The binder covered a surface of the small ribosomal subunit protein uS8c from Bryopsidales where a glycine-rich loop lies among hydrophobic and charged side chains. All structures were computed rather than measured, as was every verdict on whether binding rose, fell or held.

Target: MTNDTISDVITRLRNASMLGVQTTTLPKTKSSQQILQILKQEGFIHDYKPLSVGSTKTLTGYQRSQPRPQPQFHVTFQPPRSSKPILTNLKRISRPGRRVYARQGEIPRVFGGLGIIILSTSCGMLTDKQAYQKGVGGEVVCSVW

Starting design, a 69-residue minibinder: SEKELLEEFLRRTREYLEEQFGDEADRISDEELREIYRKFRKKYKGNYKTRAEINRELFEAIIEIIRKQ

This is the structural model for those sequences.
Amino acid sequence: MTNDTISDVITRLRNASMLGVQTTTLPKTKSSQQILQILKQEGFIHDYKPLSVGSTKTLTGYQRSQPRPQPQFHVTFQPPRSSKPILTNLKRISRPGRRVYARQGEIPRVFGGLGIIILSTSCGMLTDKQAYQKGVGGEVVCSVW
Amino acid sequence: SEKELLEEFLRRTREYLEEQFGDEADRISDEELREIYRKFRKKYKGNYKTRAEINRELFEAIIEIIRKQ
Repeated sequence: MTNDTISDVITRLRNASMLGVQTTTLPKTKSSQQILQILKQEGFIHDYKPLSVGSTKTLTGYQRSQPRPQPQFHVTFQPPRSSKPILTNLKRISRPGRRVYARQGEIPRVFGGLGIIILSTSCGMLTDKQAYQKGVGGEVVCSVW
Repeated sequence: SEKELLEEFLRRTREYLEEQFGDEADRISDEELREIYRKFRKKYKGNYKTRAEINRELFEAIIEIIRKQ
């Protein structure tokens, strides 16, 4: 019950951004996919791809089934030509034990309105702009700028 | 309100710049930051660039001013 997959995703992305690495991996879950989709749409990451789970064609003879690797995403950040990492700040807002919600029209603004808020809504995870357009509120998951 | 958004932008940007540049963050004035904010706030309404790209260009403009000192 204390497993917070969203916090794991945010921590790994924040750590990778602070270290300046060009790639990282994340557990493949519904929430990580939805967060990564938003980050890619908004340009904060370059791409993400599911990592191949090992092909059974290469497991012959003595190499029989190994414990399955956990499903992962391979995340690629923007090209290093930028003088500054594009993912500047990624902060978890709502946490297990301290949930934060926003009603329609009460979605907070960050970084002078130039940043994004990611919300978990009845329509799935949305940006603040998308949630406004759909007229929904939800749980305020994280901010990015 | 736009005033509240501008003040929050200034605070967040000062926090970031002090973390990254220390005392050199003082090389850009609050007036310069306000002008940059207003310029890029207008660009945000354009549909061609992602929000991250606009923010990157904003920070590149700020850093260029700091580094020219």

The target's loop runs from Arg109 to Gly115 and includes Phe111 and Leu114, with Trp145, Lys84, Glu42 and Asp128 completing much of the site. Each variant was compared with the parent sequence, the best design up to that point. All mutations were in the binder.

## Variant 1: Y44S/F59Q

Tyr44 rested on target Leu114, and Phe59 on target Lys84, Phe111 and Trp145. With both replaced, the binder was predicted to hold about as firmly, and the parent stayed. Ser44 and Gln59 hardly reached the target, so the contacts did not explain this tolerance.

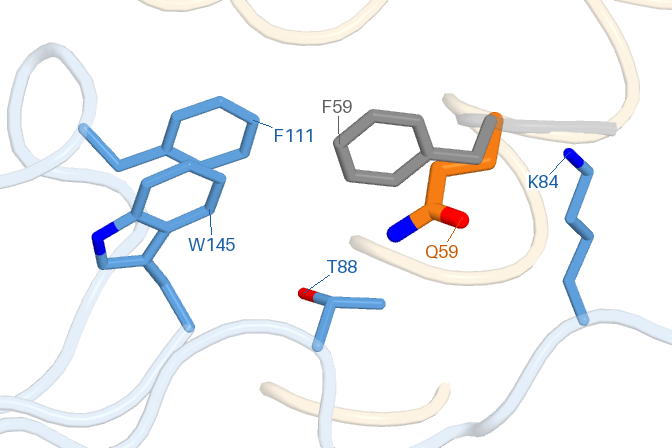
F59Q beside target Lys84, Thr88, Phe111 and Trp145, with the old side chain gray, the new one orange and target residues blue. In every panel, a dashed line is a polar contact in that particular model; the discussion ignores those that don't recur across predictions.

## Variant 2: R12E/Y16F

In helix 1, Arg12 lay against target Trp145 and Tyr16 against target Lys84. Predicted affinity was similar, and the pair was set aside. Glu12 hydrogen-bonded to the target's Phe111 backbone and Phe16 met target Thr88 and Trp145, but binder Glu8 lost its backbone hydrogen bonds, perhaps cancelling any gain.

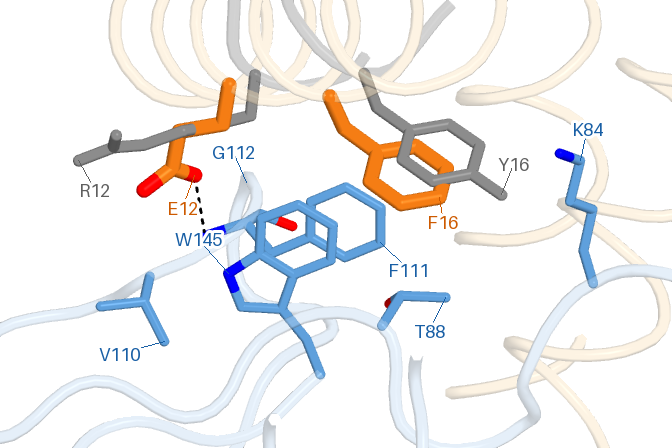
R12E/Y16F near target Lys84, Thr88, Phe111 and Trp145.

## Variant 3: L5P

Leu5 sat against target Arg109 and Gly112. The proline variant was modelled as a weaker binder and dropped. Pro5 touched target Phe111 and Gly112, while binder Glu8 lost its bond to Gly112. Proline lacks a backbone NH and may have distorted the start of helix 1.

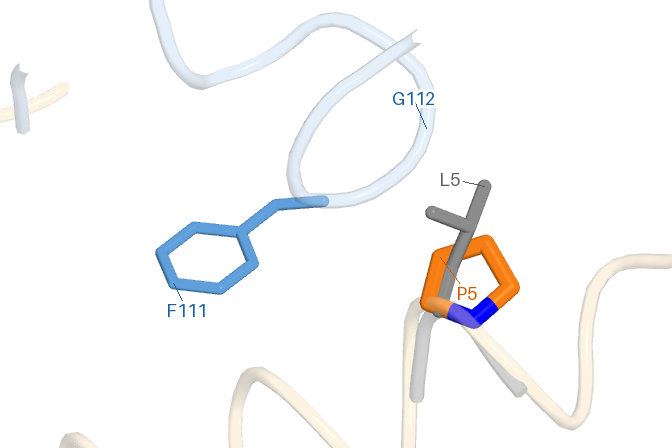
L5P at target Phe111 and Gly112, with the old binder overlaid on the new pose.

## Variant 4: F9L/T13E/E53D

Phe9 leaned on target Phe111, Thr13 grazed it, and Glu53 had no lasting contact. The mutated binder was expected to bind less readily and was rejected. No reliable pose emerged, so the loss of aromatic packing remained only one possible cause.

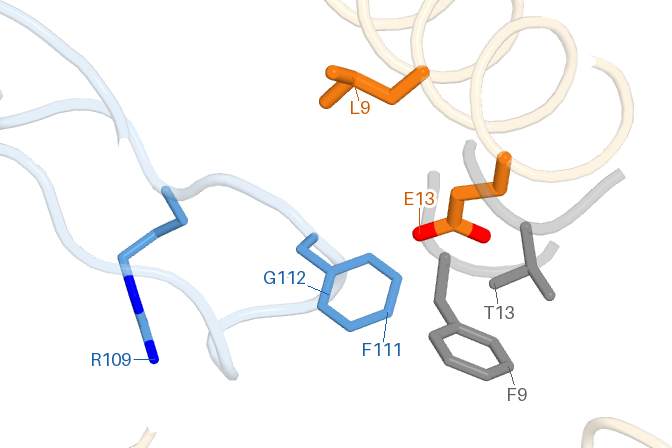
F9L/T13E overlaid on the parent's pose, near target Arg109, Phe111 and Gly112.

## Variant 5: E8N/R12E/Y16F

Glu8 touched target Val110 and Phe111 and hydrogen-bonded to the Phe111 and Gly112 backbone. Arg12 and Tyr16 met target Trp145 and Lys84, respectively. The combination yielded a stronger predicted binder and became the parent.

Asn8 held both backbone bonds, Glu12 added another to Phe111, and Phe16 lay on target Thr88 and Trp145. Only E8N distinguished this from variant 2, so it made the difference in this background. A neutral amide can donate hydrogen bonds and probably sat more comfortably beside Glu12 than a second carboxylate.

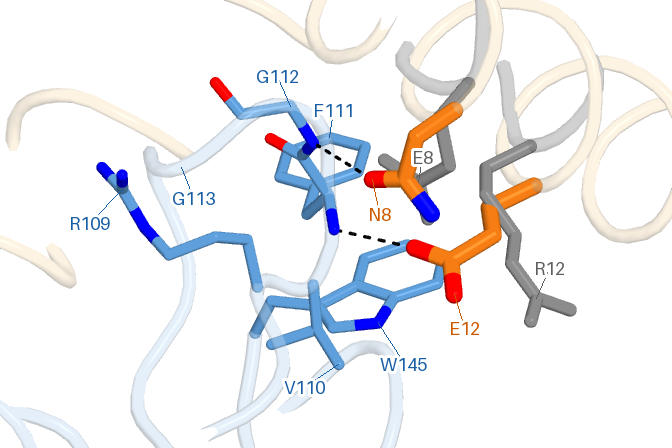
E8N/R12E along target Val110, Phe111 and Gly112.

## Variant 6: E12Q/E57Q/R67Q

Glu12 touched target Val110 and bonded to the Phe111 backbone, Glu57 had no regular partner, and Arg67 brushed target Ser83. The modelled grip was about as firm, leaving the parent in place. Gln12 kept the bond and met target Trp145, suggesting that position 12 needed no charge. The other glutamines made no stable contact.

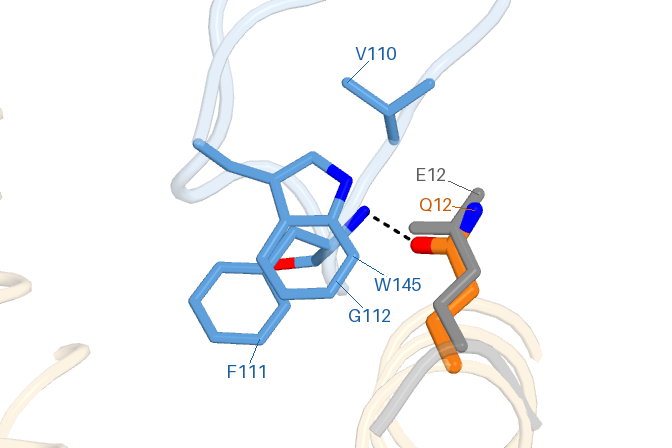
E12Q near target Val110, Phe111 and Trp145.

## Variant 7: L5Q/T13H/E60H

Leu5 contacted target Arg109 and Gly112, while Thr13 and Glu60 only skimmed target Phe111 and Ser82. Computed affinity was far lower, and the variant was discarded. It had no dependable pose. Losing the nonpolar leucine may have mattered, but the mutations were not separated.

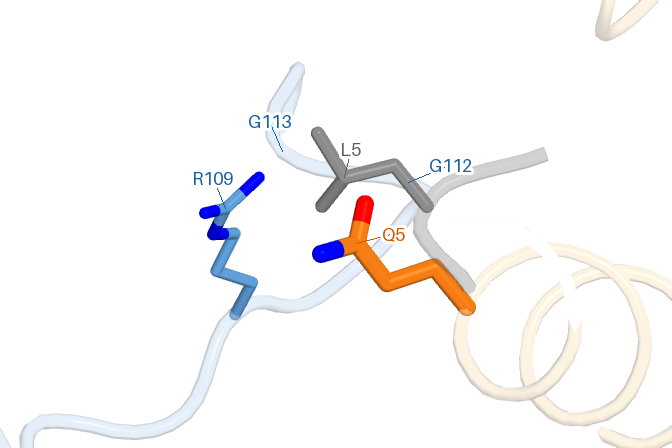
L5Q beside target Arg109, Gly112 and Gly113.

## Variant 8: N8Y/Y37Q/N55M

Each old residue hydrogen-bonded to the target loop's backbone: Asn8 at Phe111 and Gly112, Tyr37 at Gly112, and Asn55 at Leu114. The variant was a much weaker binder in the prediction and was dropped.

The pose shifted, leaving Tyr8 away from the loop and Glu12 without its Phe111 bond. Gln37 still bonded to Gly112, and Met55 reached target Phe111, Leu114 and Trp145. Disruption of helix 1's hold on the loop was a plausible cause.

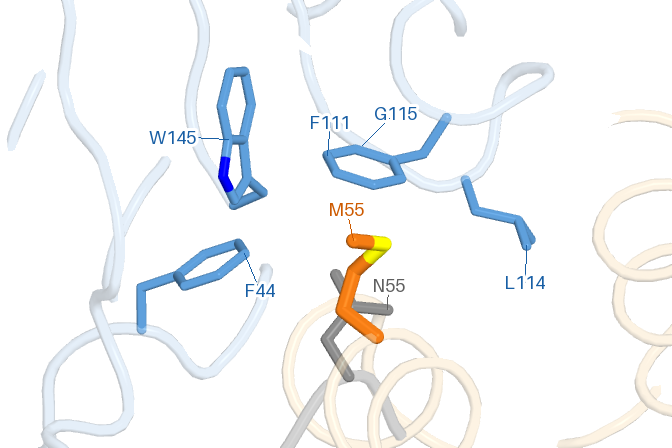
N55M among target Phe111, Leu114 and Trp145.

## Variant 9: F16H/E60Y

Phe16 lay on target Thr88 and Trp145, and Glu60 just reached target Ser82. Binding was predicted to remain much as before, so the parent stood. His16 retained only Trp145, while Tyr60 picked up target Arg81 and Ile86, possibly an even trade.

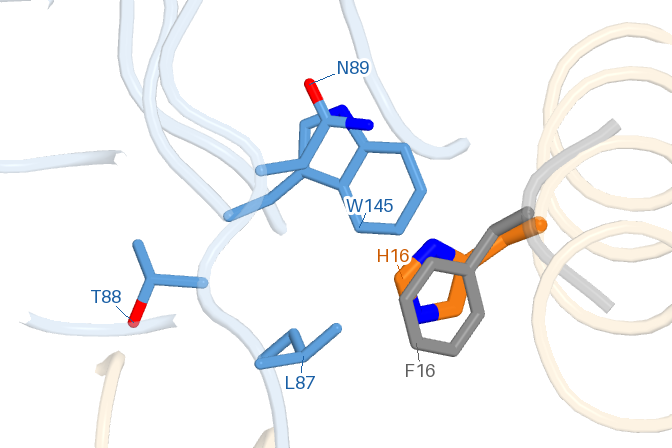
F16H near target Thr88 and Trp145.

## Variant 10: Q20W/Y37L

Gln20 had no persistent contact, whereas Tyr37 covered target Gly112 and Leu114 and bonded to the Gly112 backbone. The swap left a weaker predicted binder, which was not kept. Trp20 found target Lys84 and Pro85. Leu37 preserved the packing but had no hydroxyl to bond with, and binder Asn8 and Asn55 lost their loop bonds too. Added bulk apparently could not replace that network.

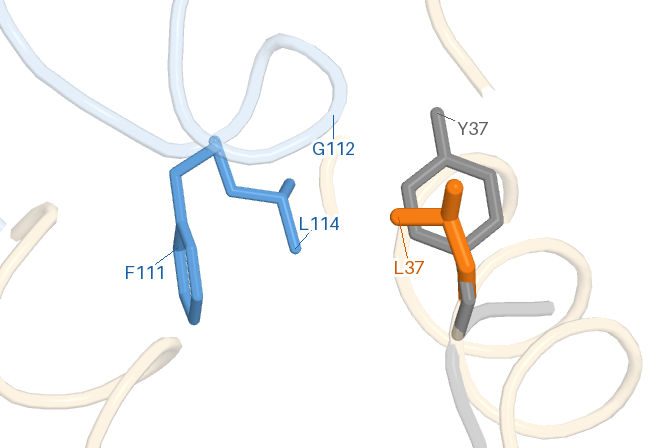
Y37L against target Phe111, Gly112 and Leu114.

## Variant 11: I63Y

Ile63, in helix 4, touched target Lys84. With tyrosine there, the modelled binder held more firmly and became the parent. Tyr63 stayed on Lys84, and binder Glu60 and Arg67 gained hydrogen bonds to target Ser82. The broad ring may have fitted the lysine's aliphatic stem better and settled this edge of the interface.

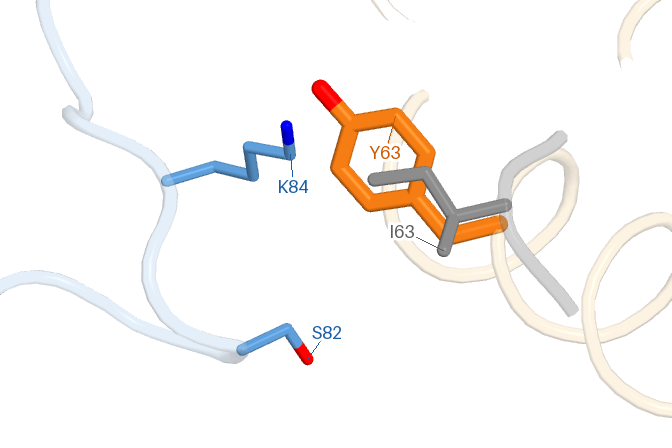
I63Y beside target Ser82 and Lys84.

## Variant 12: R41K/N55V/L58I

Arg41 sat near the like-charged target Arg109, Asn55 bonded to the target's Leu114 backbone, and Leu58 grazed target Phe111 and Leu114. Predicted affinity was similar, and the parent remained. Lys41 had no consistent contact, Val55 met target Phe111 and Trp145, and Ile58 met Phe111. This packing may have offset lost hydrogen bonds, including those to target Ser82.

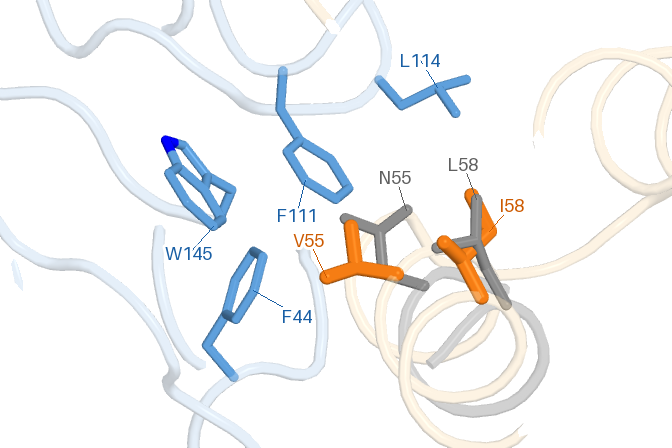
N55V/L58I near target Phe111, Leu114 and Trp145.

## Variant 13: Y37H/T50N/L58D

Tyr37 bonded to the target's Gly112 backbone. Thr50, in a loop, bonded to the target's Glu42 backbone and touched Gly43, while Leu58 skirted target Phe111 and Leu114. The variant was computed to be a far weaker binder and was rejected. His37 and Asn50 both lost the bonds, and Asp58 put a charge beside hydrophobic side chains. Any of these could have contributed.

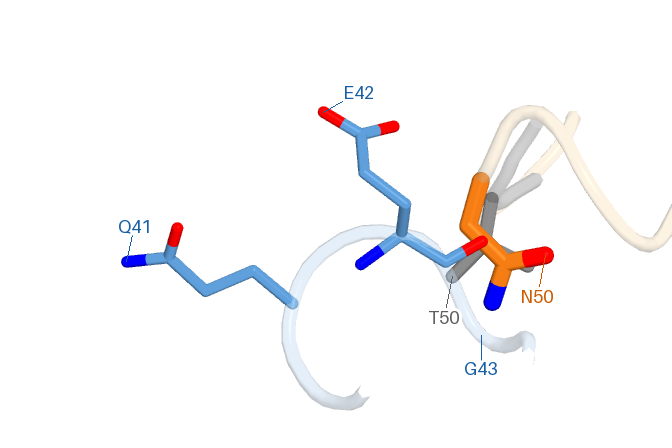
T50N beside target Gln41, Glu42 and Gly43.

## Variant 14: A52G/N55V

Ala52 made a backbone-to-backbone hydrogen bond with target Glu42 and touched target Gly43 and Phe44. Asn55 bonded to the target's Leu114 backbone. The binder was now expected to bind more readily and became the parent.

Gly52 kept its bond, and Val55 nestled against target Phe111, Leu114 and Trp145. Valine plausibly suited this hydrophobic patch, with glycine allowing a closer fit. N55V had brought no net gain alongside other mutations in variant 12, however, and neither change was tested alone.

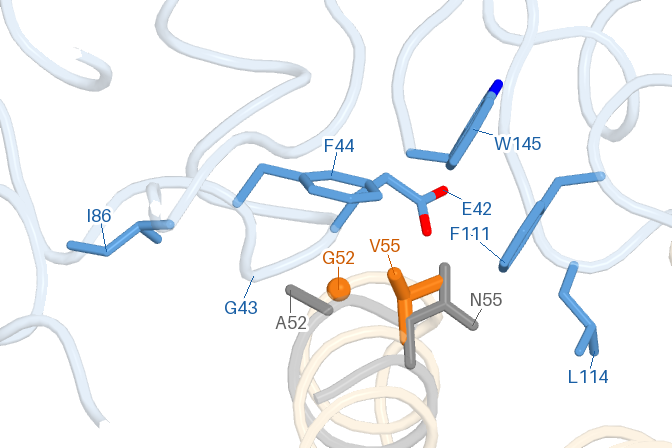
A52G/N55V near target Glu42, Phe44, Phe111, Leu114 and Trp145.

## Variant 15: R41K

Arg41 still lay close to target Arg109. Lysine gave about the same predicted binding and was not adopted. It only brushed target Gly112 and Leu114, suggesting that the arginine pairing had cost little.

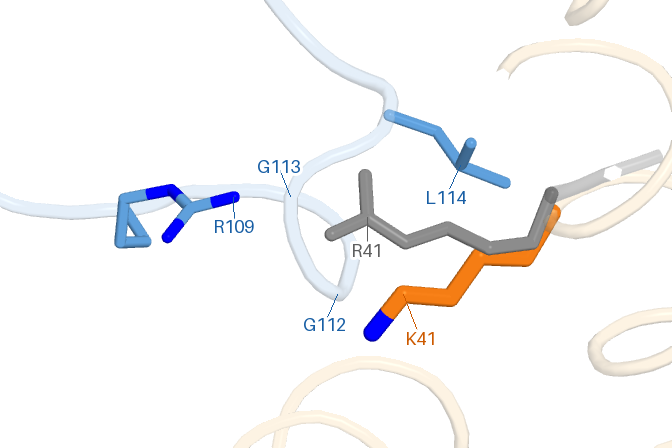
R41K near target Arg109, Gly112 and Leu114.

## Variant 16: F21L/R41K/K45D

Arg41 neighbored target Arg109, while Phe21 and Lys45 had no regular target partners. The modelled hold was about as firm, and the parent stayed. Leu21 and Asp45 remained off the interface and Lys41 at its margin, which probably explained the tolerance.

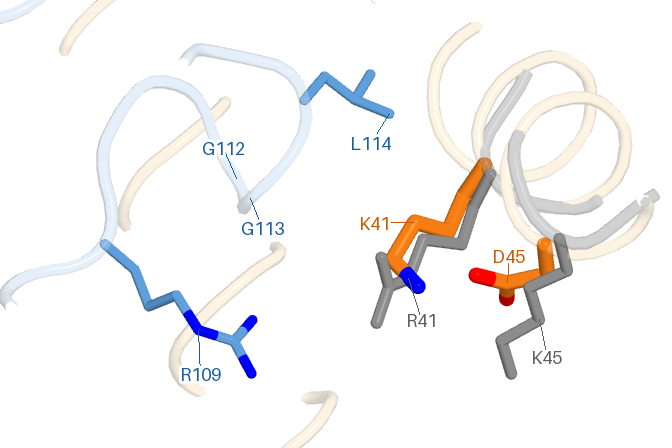
R41K/K45D near target Arg109, Gly112 and Leu114.

## Variant 17: N8Q/F16L/G52V

Asn8 bonded to the target's Phe111 and Gly112 backbone, Phe16 touched target Thr88, and Gly52 bonded to target Glu42. Computed affinity was lower, so the variant was dropped.

The longer Gln8 bonded to target Arg109 and Gly112 instead, and Leu16 kept Thr88. Val52 pressed on target Gly43 and Phe44, while Glu42 lost its bonds to binder positions 50 and 52 and its salt bridge with binder Arg51. Valine may have wedged this corner open.

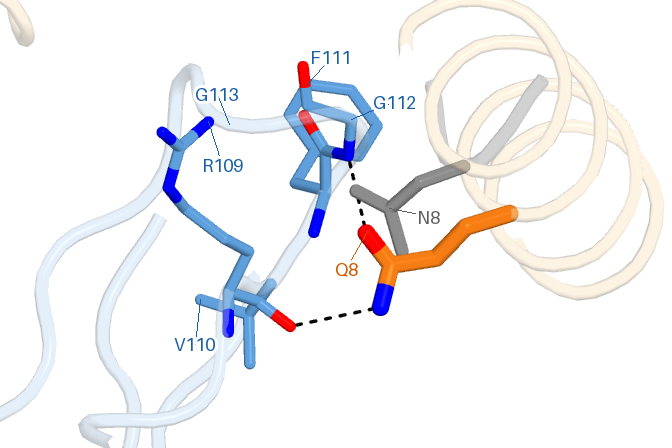
N8Q along target Arg109, Val110, Phe111 and Gly112.

## Variant 18: F9Q/T50R/Y63W

Phe9 rested on target Phe111, Thr50 bonded to the target's Glu42 backbone, and Tyr63 lay on target Lys84. The variant was a much weaker predicted binder and was discarded. Gln9 bonded to the Phe111 backbone, Arg50 bonded to the target's Lys40 and Gln41 backbone, and Trp63 kept Lys84. Binder Asn8 lost both loop bonds, which, with the missing Phe9 ring, may have outweighed the new contacts.

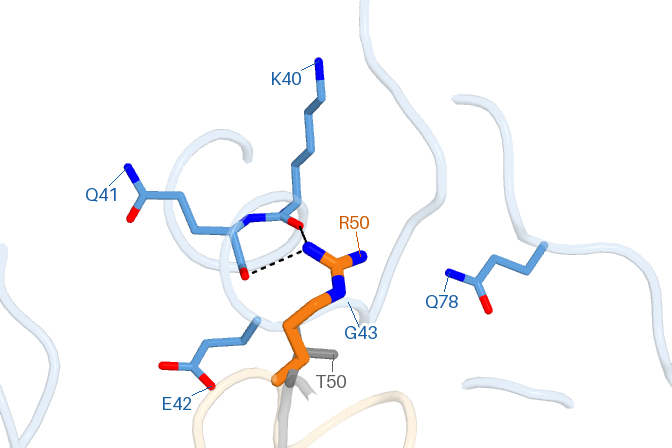
T50R near target Lys40, Gln41 and Glu42.

## What the target wants

Variant 14 was the best design, carrying E8N/R12E/Y16F/A52G/N55V/I63Y. Its predicted binding was far better than the starting design's, with a confidently modelled interface.

Final sequence: SEKELLENFLRETREFLEEQFGDEADRISDEELREIYRKFRKKYKGNYKTRGEIVRELFEAIYEIIRKQ

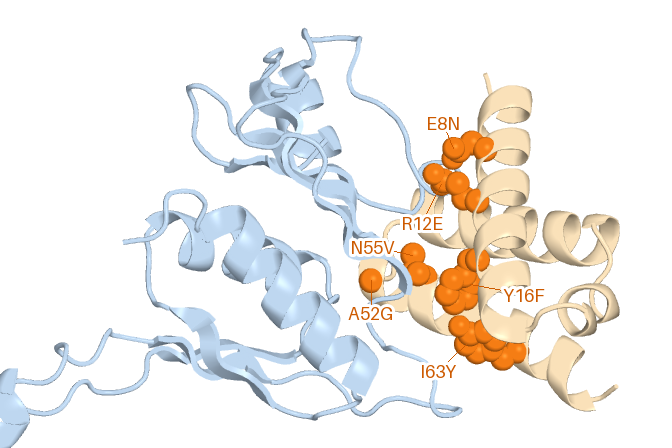
The final complex, with the target pale blue, the binder pale orange and side chains that differ from the start as orange spheres.

The predictions favor hydrogen bonds to the target's Phe111 and Gly112 backbone from a short amide at binder position 8, glutamate or glutamine at 12, and tyrosine at 37. Around these they favor nonpolar cover: binder Leu5 at the loop, Phe9 on target Phe111, and Val55 among target Phe111, Leu114 and Trp145.

Near target Glu42, they favor binder Thr50 and a tiny residue at 52, flanking Arg51, which formed salt bridges with target Glu42 and Asp128 but was never varied. At target Lys84, they favor tyrosine at binder position 63. Binder positions 21, 41, 44, 45, 57 and 59 tolerated the substitutions tried.

The predictions argue against proline at 5 and, less firmly because those mutations came in groups, against replacing Phe9, Tyr37 or Thr50, enlarging Asn8, adding bulk at 52 or placing a charge at 58.